The target is a DUF6924 domain-containing protein from Streptomyces.

Target sequence: MVELSGLSERSEFSPVIIRTDFTDEAAWQETTAELESSSPHDGDPAQSYDVVEAPELDGADTDAVLAAISADEELWEQLSVVFVADGTTMRAGHHALLAVTTMTREDFDDDEDYEAAVEFGREFRTVPSGVHSIHVNLELANMDFEEFSSSAHEDSEGVFRSFAER

Starting nanobody, numbered sequentially along the chain: QVQLVETGGGSVQAGDSLTLSCAASERVSDFGVLGWYRQVPGKEREPVAALIKIRGRTNYADSVEGRFTISRDNAKNTMYLRMSSLKPEDTAVYYCAASGGLYLRTPDGYWGQGTQVTVSS

In silico complex, binder last:
């Protein structure tokens, strides 16, 4: 069983980042610097995001990440989306993370509603500066997962970009 | 057609508490999402709190977490926003919202008329 104890004191509204590649610490530091600089809570890293760096998740795919989170029922019920910093995150110049929905078919009363939500997949890439916006909009049921995944699908690099104001 | 009516707004001092009510013309248990938004003049309406039928979640914007509580009373067809430790920054028009679907910002969503909350320092 994977231990997620690093989250015991998290803000329930902080994005959760799952690190699955440990081969490039410099790339990881660049990624976290971008996450911190784009946080709406400027200058407070403890409220920017929560990170899981469990050795058991080294090289884990999406299914393994979701399985680990779902074993913690309280955490699972809090999250609409999780973010994975994997090998692709480390190698890409934009350091895009993988945003993964935690919602399943059983969460929906109607199969058509589920199919619409995942029309562009259950995951999409996002630049680090998009992480807080995605998290907040999904957690508050303001926007649907498909609105972000379709935007990523339309991007020339397949990446959701921040809704940064000019 | 669903109607939502907010009550409970007013003027208070920083540190005070206030509870907003939103009476619905339909059963609040039938909605997939119930929520509160607020709007400061010159800014876009922003989400504050949501009560989500999927997995029975209640979630809050970071700026109000720990101070505000969304709830509902199915027998009274009413949802509430209990606001404590109010700050001048909480001054806004507050709107209740409901949707039968998966999210509140949709053409099919229902909105109340809004109620003013003013917090003096």
């Amino acid at each position: 069983m994977v231990e997620l104890s690093g989250l015991s004191e998290r803000s329930e509204f902080s994005p959760v980042i799952i690190r699955t590649d440990f081969t490039d610490e410099a790339a990881w530091q660049e990624t976290t610097a971008e996450l911190e600089s784009s946080s709406p809570h400027d200058g407070d890293p403890a409220q920017s995001y929560d990170v899981v760096e469990a050795p058991e998740l080294d090289g884990a795919d999406t299914d393994a990440v979701l399985a680990a989170i779902s074993a913690d029922e309280e955490l699972w019920e809090q999250l609409s989306v999780v973010f994975v910093a994997d090998g692709t995150t480390m190698r890409a110049g934009h350091h895009a993370l993988l945003a993964v929905t935690t919602m399943t078919r059983e969460d929906f009363d109607d199969d058509e509603d589920y199919e619409a939500a995942v029309e562009f997949g259950r995951e999409f890439r996002t630049v680090p500066s998009g992480v807080h916006s995605i998290h907040v909009n999904l957690e508050l049921a303001n926007m649907d997962f498909e609105e972000f995944s379709s935007s990523a699908h339309e991007d020339s690099e397949g990446v959701f970009r921040s809704f940064a104001e000019r | 057609q669903v109607q939502l009516v907010e009550t409970g707004g007013g003027s208070v001092q920083a540190g005070d508490s206030l509870t907003l009510s939103c009476a619905a013309s339909e059963r609040v248990s039938d909605f997939g999402v119930l929520g509160w938004y607020r709007q400061v003049p010159g800014k876009e309406r922003e989400p504050v709190a949501a009560l989500i039928k999927i997995r029975g979640r209640t979630n809050y914007a970071d700026s109000v977490e720990g101070r505000f509580t969304i709830s509902r009373d199915n027998a009274k067809n009413t949802m509430y926003l209990r606001m404590s430790s109010l700050k001048p920054e909480d001054t806004a028009v507050y709107y209740c919202a409901a949707s039968g679907g998966l999210y509140l910002r949709t053409p099919d969503g229902y909105w109340g008329q809004g109620t003013q909350v003013t917090v003096s320092s």

None of the binders described here has been made or assayed, and all structures and outcomes are predictions.

The first design, R55L, ranks far lower than the starting nanobody. Arg55, in the binder's CDR2, forms a salt bridge with target Asp107, hydrogen-bonds to the backbone of Trp76 and Thr102, and rests against Trp76 and Met103. Leucine can supply none of these polar interactions, which may explain why no reliable complex is modelled.

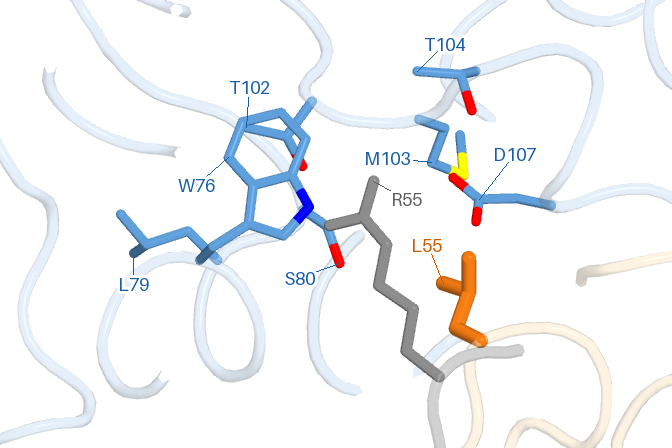
R55L near target Trp76, Thr102, Met103 and Asp107, with the old side chain gray, the new one orange and target residues blue. The close-ups each come from a single predicted structure, whose polar contacts are dashed; a bond that most other predictions lack is treated as absent in the text.

In CDR3, Y103R is expected to reduce affinity. The binder's Tyr103 lies against target Asn142, Met143 and Asp144. Arginine adds salt bridges to Asp144 and Glu147 but leaves Asn142, which also loses its backbone hydrogen bond to binder Arg105. Matching charge apparently does not compensate for the fit of the ring.

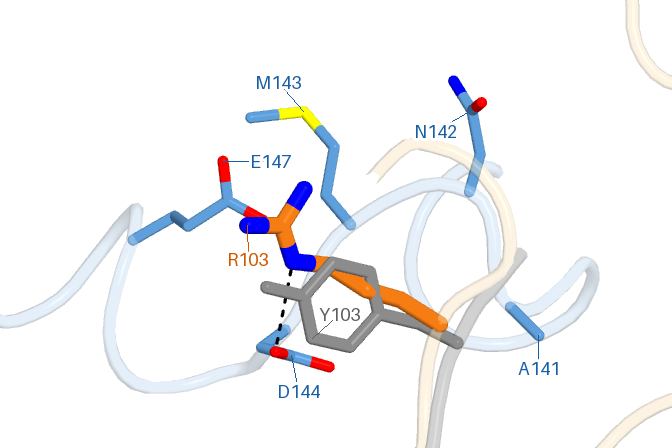
Y103R beside target Asn142, Met143, Asp144 and Glu147.

At the neighbouring position, L104F is predicted to be helpful and becomes the running best. Phenylalanine keeps leucine's backbone hydrogen bond to target Ala141 and also presses against that residue, as binder Tyr103 now does. This closer nonpolar contact seems to outweigh the loss of the backbone bond between binder Arg105 and target Asn142.

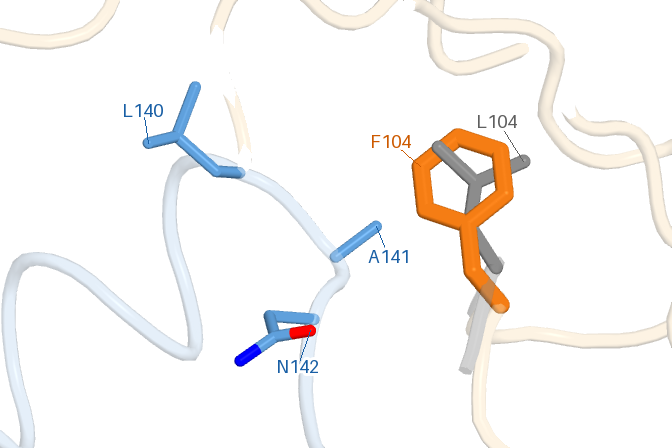
L104F with target Leu140, Ala141 and Asn142.

Predicted affinity is higher with L102N, also in CDR3, and the substitution is carried forward. Leucine touches both Phe108 and Asp113 of the target. Asparagine retains the first contact and turns the second into a hydrogen bond, plausibly a better match for a carboxylate. Elsewhere, binder Arg105 regains its backbone bond, while binder Val33 and Arg57 lose contacts with target Ala141 and Leu79, respectively.

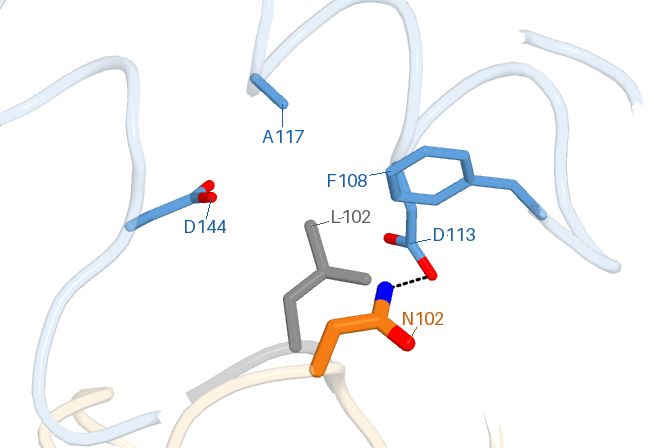
L102N among target Phe108, Asp113, Ala117 and Asp144.

G109A leaves predicted affinity about the same and is not retained. Neither glycine nor alanine at this CDR3 position makes lasting contact with the target, and the shifts in contacts elsewhere appear to balance out.

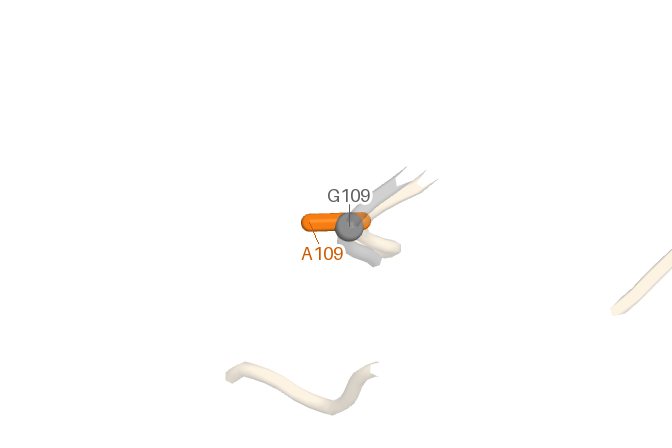
G109A, with no target residue near enough to be drawn.

The combination R55K/Y103K/F104L brings a large predicted loss. The binder's Lys55 only grazes target Trp76, Glu77 and Asp107, where arginine makes a network of bonds. Lys103 forms a salt bridge with target Glu147 but gives up Ala141 and Asn142, and Leu104 keeps only its backbone bond. The blame cannot be apportioned, although positive charge alone does not reproduce arginine's contacts here.

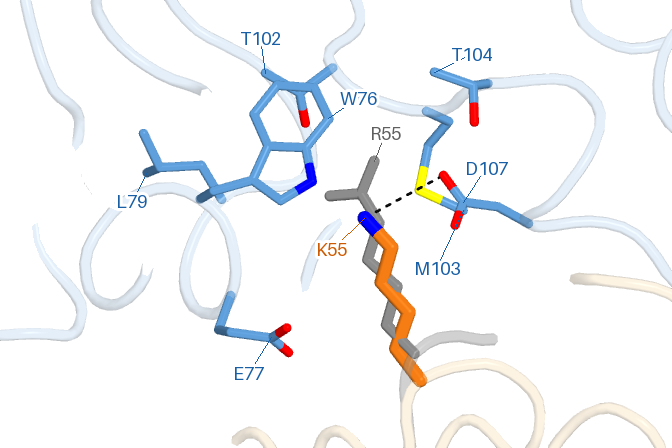
R55K near target Trp76, Glu77, Thr102 and Asp107.

R57P/N59S/Y103D ranks far below the running best and yields no dependable binding mode. In the binder's CDR2, it removes the bonds from Arg57 to target Ser80 and Glu139, and those from Asn59 to Glu139. Proline may also distort the loop, and aspartate at 103 would face the target's acidic Asp144 and Glu147. Any of these could contribute.

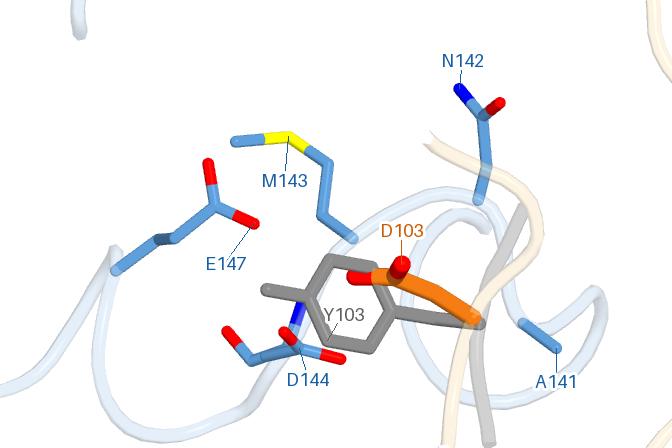
Y103D beside target Asn142, Met143, Asp144 and Glu147.

The CDR3 substitution R105W is predicted to be harmless but offers no gain, so the running best stands. Tryptophan still lies against target Asn142 and replaces arginine's backbone-to-backbone bond with another hydrogen bond to that residue. Meanwhile, binder Asn102 switches from target Asp113 to Asp144. These exchanges seem roughly equivalent.

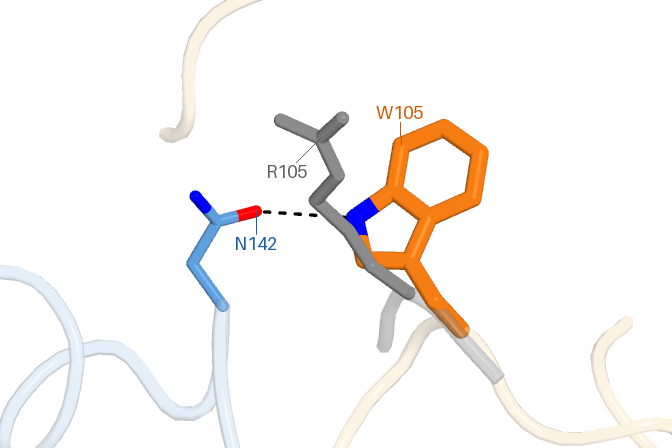
R105W next to target Asn142.

N59K/F104L/G109A ranks about level with the running best and is set aside. Where binder Asn59 hydrogen-bonds to target Glu139, lysine forms salt bridges with Glu139 and Glu12 and bonds to the backbone of Gln78. Leu104 loses the ring's contact with target Ala141, and Ala109 has no steady partner. A gain at 59 may offset a loss at 104, but the design does not separate them.

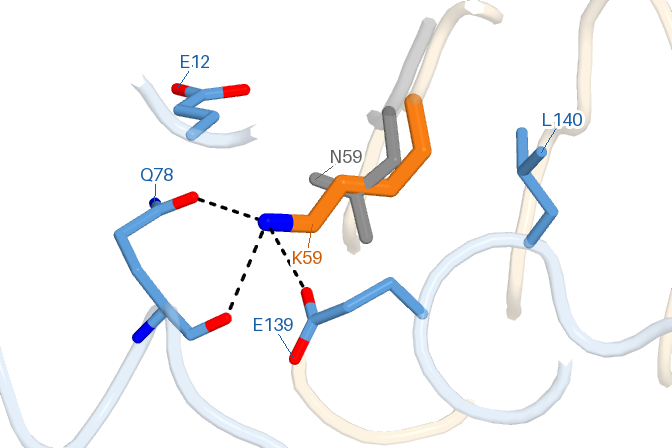
N59K among target Glu12, Gln78, Glu139 and Leu140.

R55D is expected to reduce affinity sharply. Arginine's hydrogen bonds to the target backbone at Trp76, Leu79 and Thr102 are removed, along with its salt bridge to Asp107, and the binder can no longer be placed with confidence. A carboxylate cannot donate such bonds and would probably repel Asp107.

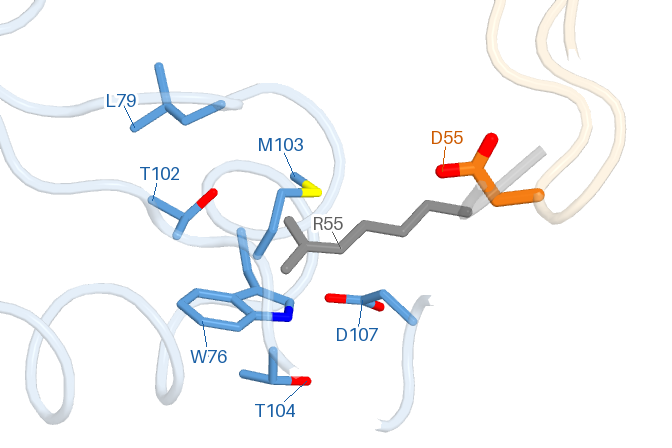
R55D laid onto the earlier design's pose, near target Trp76, Leu79, Thr102 and Asp107.

G56D/N59K/G109A gives a predicted gain and becomes the running best. The binder's Lys59 trades asparagine's hydrogen bonds to target Glu139 for a salt bridge, which binder Arg57 relinquishes, and bonds to both the backbone and side chain of target Gln78. Neither position 56 nor 109 steadily touches the target, before or after. The longer, positive lysine is a plausible source of the gain, this time with Phe104 in place, but no design isolates it.

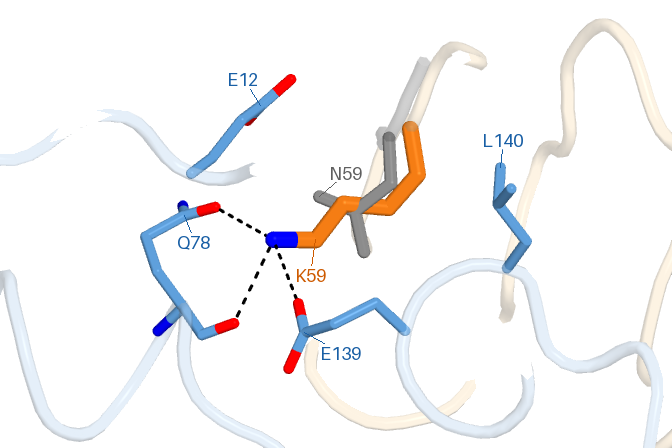
N59K with target Glu12, Gln78, Glu139 and Leu140.

Predicted affinity is far lower with F104Y. The binder's Phe104 rests on target Ala141 and shares a backbone bond with it, whereas the tyrosine variant has no trustworthy modelled complex. Since leucine is also accommodated here, the added hydroxyl may be too polar or reach too far, though no contacts are available to confirm this.

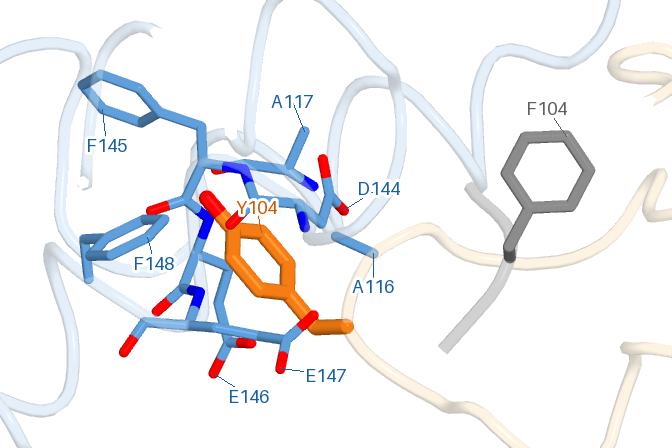
F104Y laid onto the earlier design's pose, with target Ala116, Ala117 and Asp144 through Phe148.

R55V is predicted to be very harmful. Of arginine's contacts, valine keeps only that with target Met103, and binder Arg57 and Lys59 lose hydrogen bonds to target Ser80 and Gln78. A short nonpolar side chain presumably cannot anchor CDR2 as arginine does.

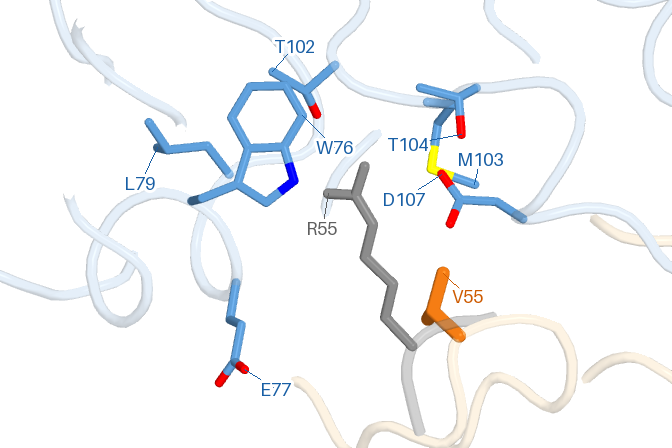
R55V near target Trp76, Thr102, Met103 and Asp107.

A large predicted loss follows from Y103L. Tyrosine lies against target Met143 and Asp144, while leucine keeps Asp144 and exchanges Met143 for Phe108. Binder Arg55 also loses contact with target Glu77 and Met103. Hydrophobic bulk alone appears to be a poor substitute for the flat ring.

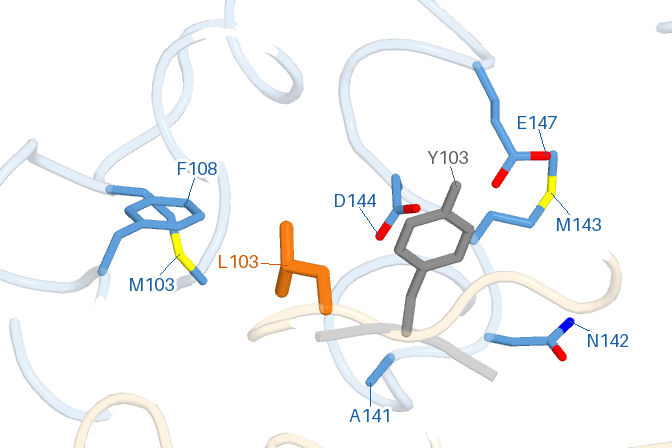
Y103L among target Phe108, Met143, Asp144 and Glu147.

R55L/R57S/N102K ranks far lower, and its position on the target is uncertain. It removes the Arg55 network, the bond from Arg57 to target Ser80, and the contacts of Asn102 with target Phe108 and Asp113. R55L alone is very damaging in the starting nanobody and could suffice, so little can be concluded about its companions.

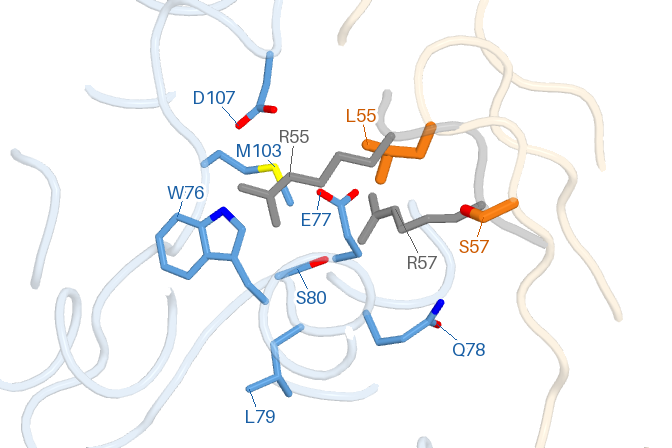
R55L/R57S laid onto the earlier design's pose, near target Trp76, Glu77, Ser80 and Asp107.

R105I is expected to reduce affinity greatly. The backbone bond to target Asn142 disappears, and isoleucine merely brushes Ala141. Binder Asn102 also loses its hold on target Phe108 and Asp113, suggesting that a side chain branched close to the backbone shifts CDR3.

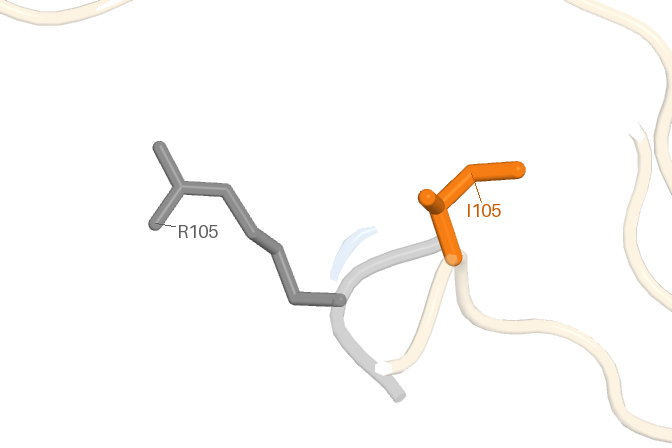
R105I, with the old binder laid onto the new pose and no target residue near enough to be drawn.

With R105N, predicted affinity is essentially unchanged, and the running best is kept. Asparagine preserves the backbone bond to target Asn142 and adds a hydrogen bond to Glu147. Taken with tryptophan and isoleucine, this suggests that compatibility with the loop's shape matters more here than charge or size.

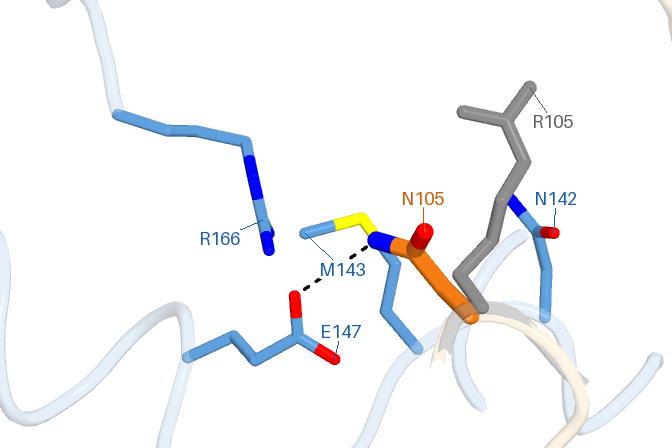
R105N with target Asn142, Met143, Glu147 and Arg166.

The best design overall carries G56D/N59K/L102N/L104F/G109A. It ranks far higher than the starting nanobody, and its interface is predicted with confidence.

Final sequence: QVQLVETGGGSVQAGDSLTLSCAASERVSDFGVLGWYRQVPGKEREPVAALIKIRDRTKYADSVEGRFTISRDNAKNTMYLRMSSLKPEDTAVYYCAASGGNYFRTPDAYWGQGTQVTVSS

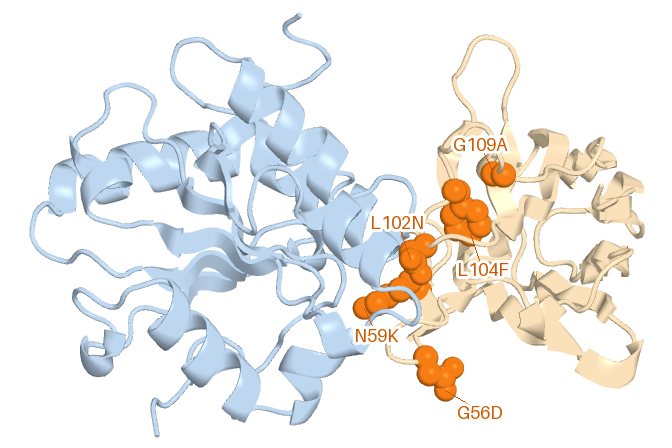
The whole final complex, with the target pale blue, the binder pale orange and the side chains that differ from the start as orange spheres.

The predictions favor a binder that meets this acidic surface with well-placed hydrogen-bond donors and with aromatic rings in CDR3. In CDR2 they favor Arg55 above all, since it engages both the target backbone and Asp107. It is accompanied by Arg57 at target Ser80 and, less certainly, by lysine at 59 between target Gln78 and Glu139. In CDR3 they favor Asn102 facing target Asp113, Tyr103 against target Met143 and Asp144, and Phe104 on target Ala141. Position 105 accepts arginine, tryptophan or asparagine, each bonded to target Asn142, which the unvaried framework residues Tyr37 and Pro47 also contact.

The predictions disfavor short nonpolar or acidic residues at binder position 55, arginine or leucine at 103, tyrosine at 104 and isoleucine at 105. Even on this acidic surface, a new salt bridge is not expected to help when it displaces a well-fitted ring.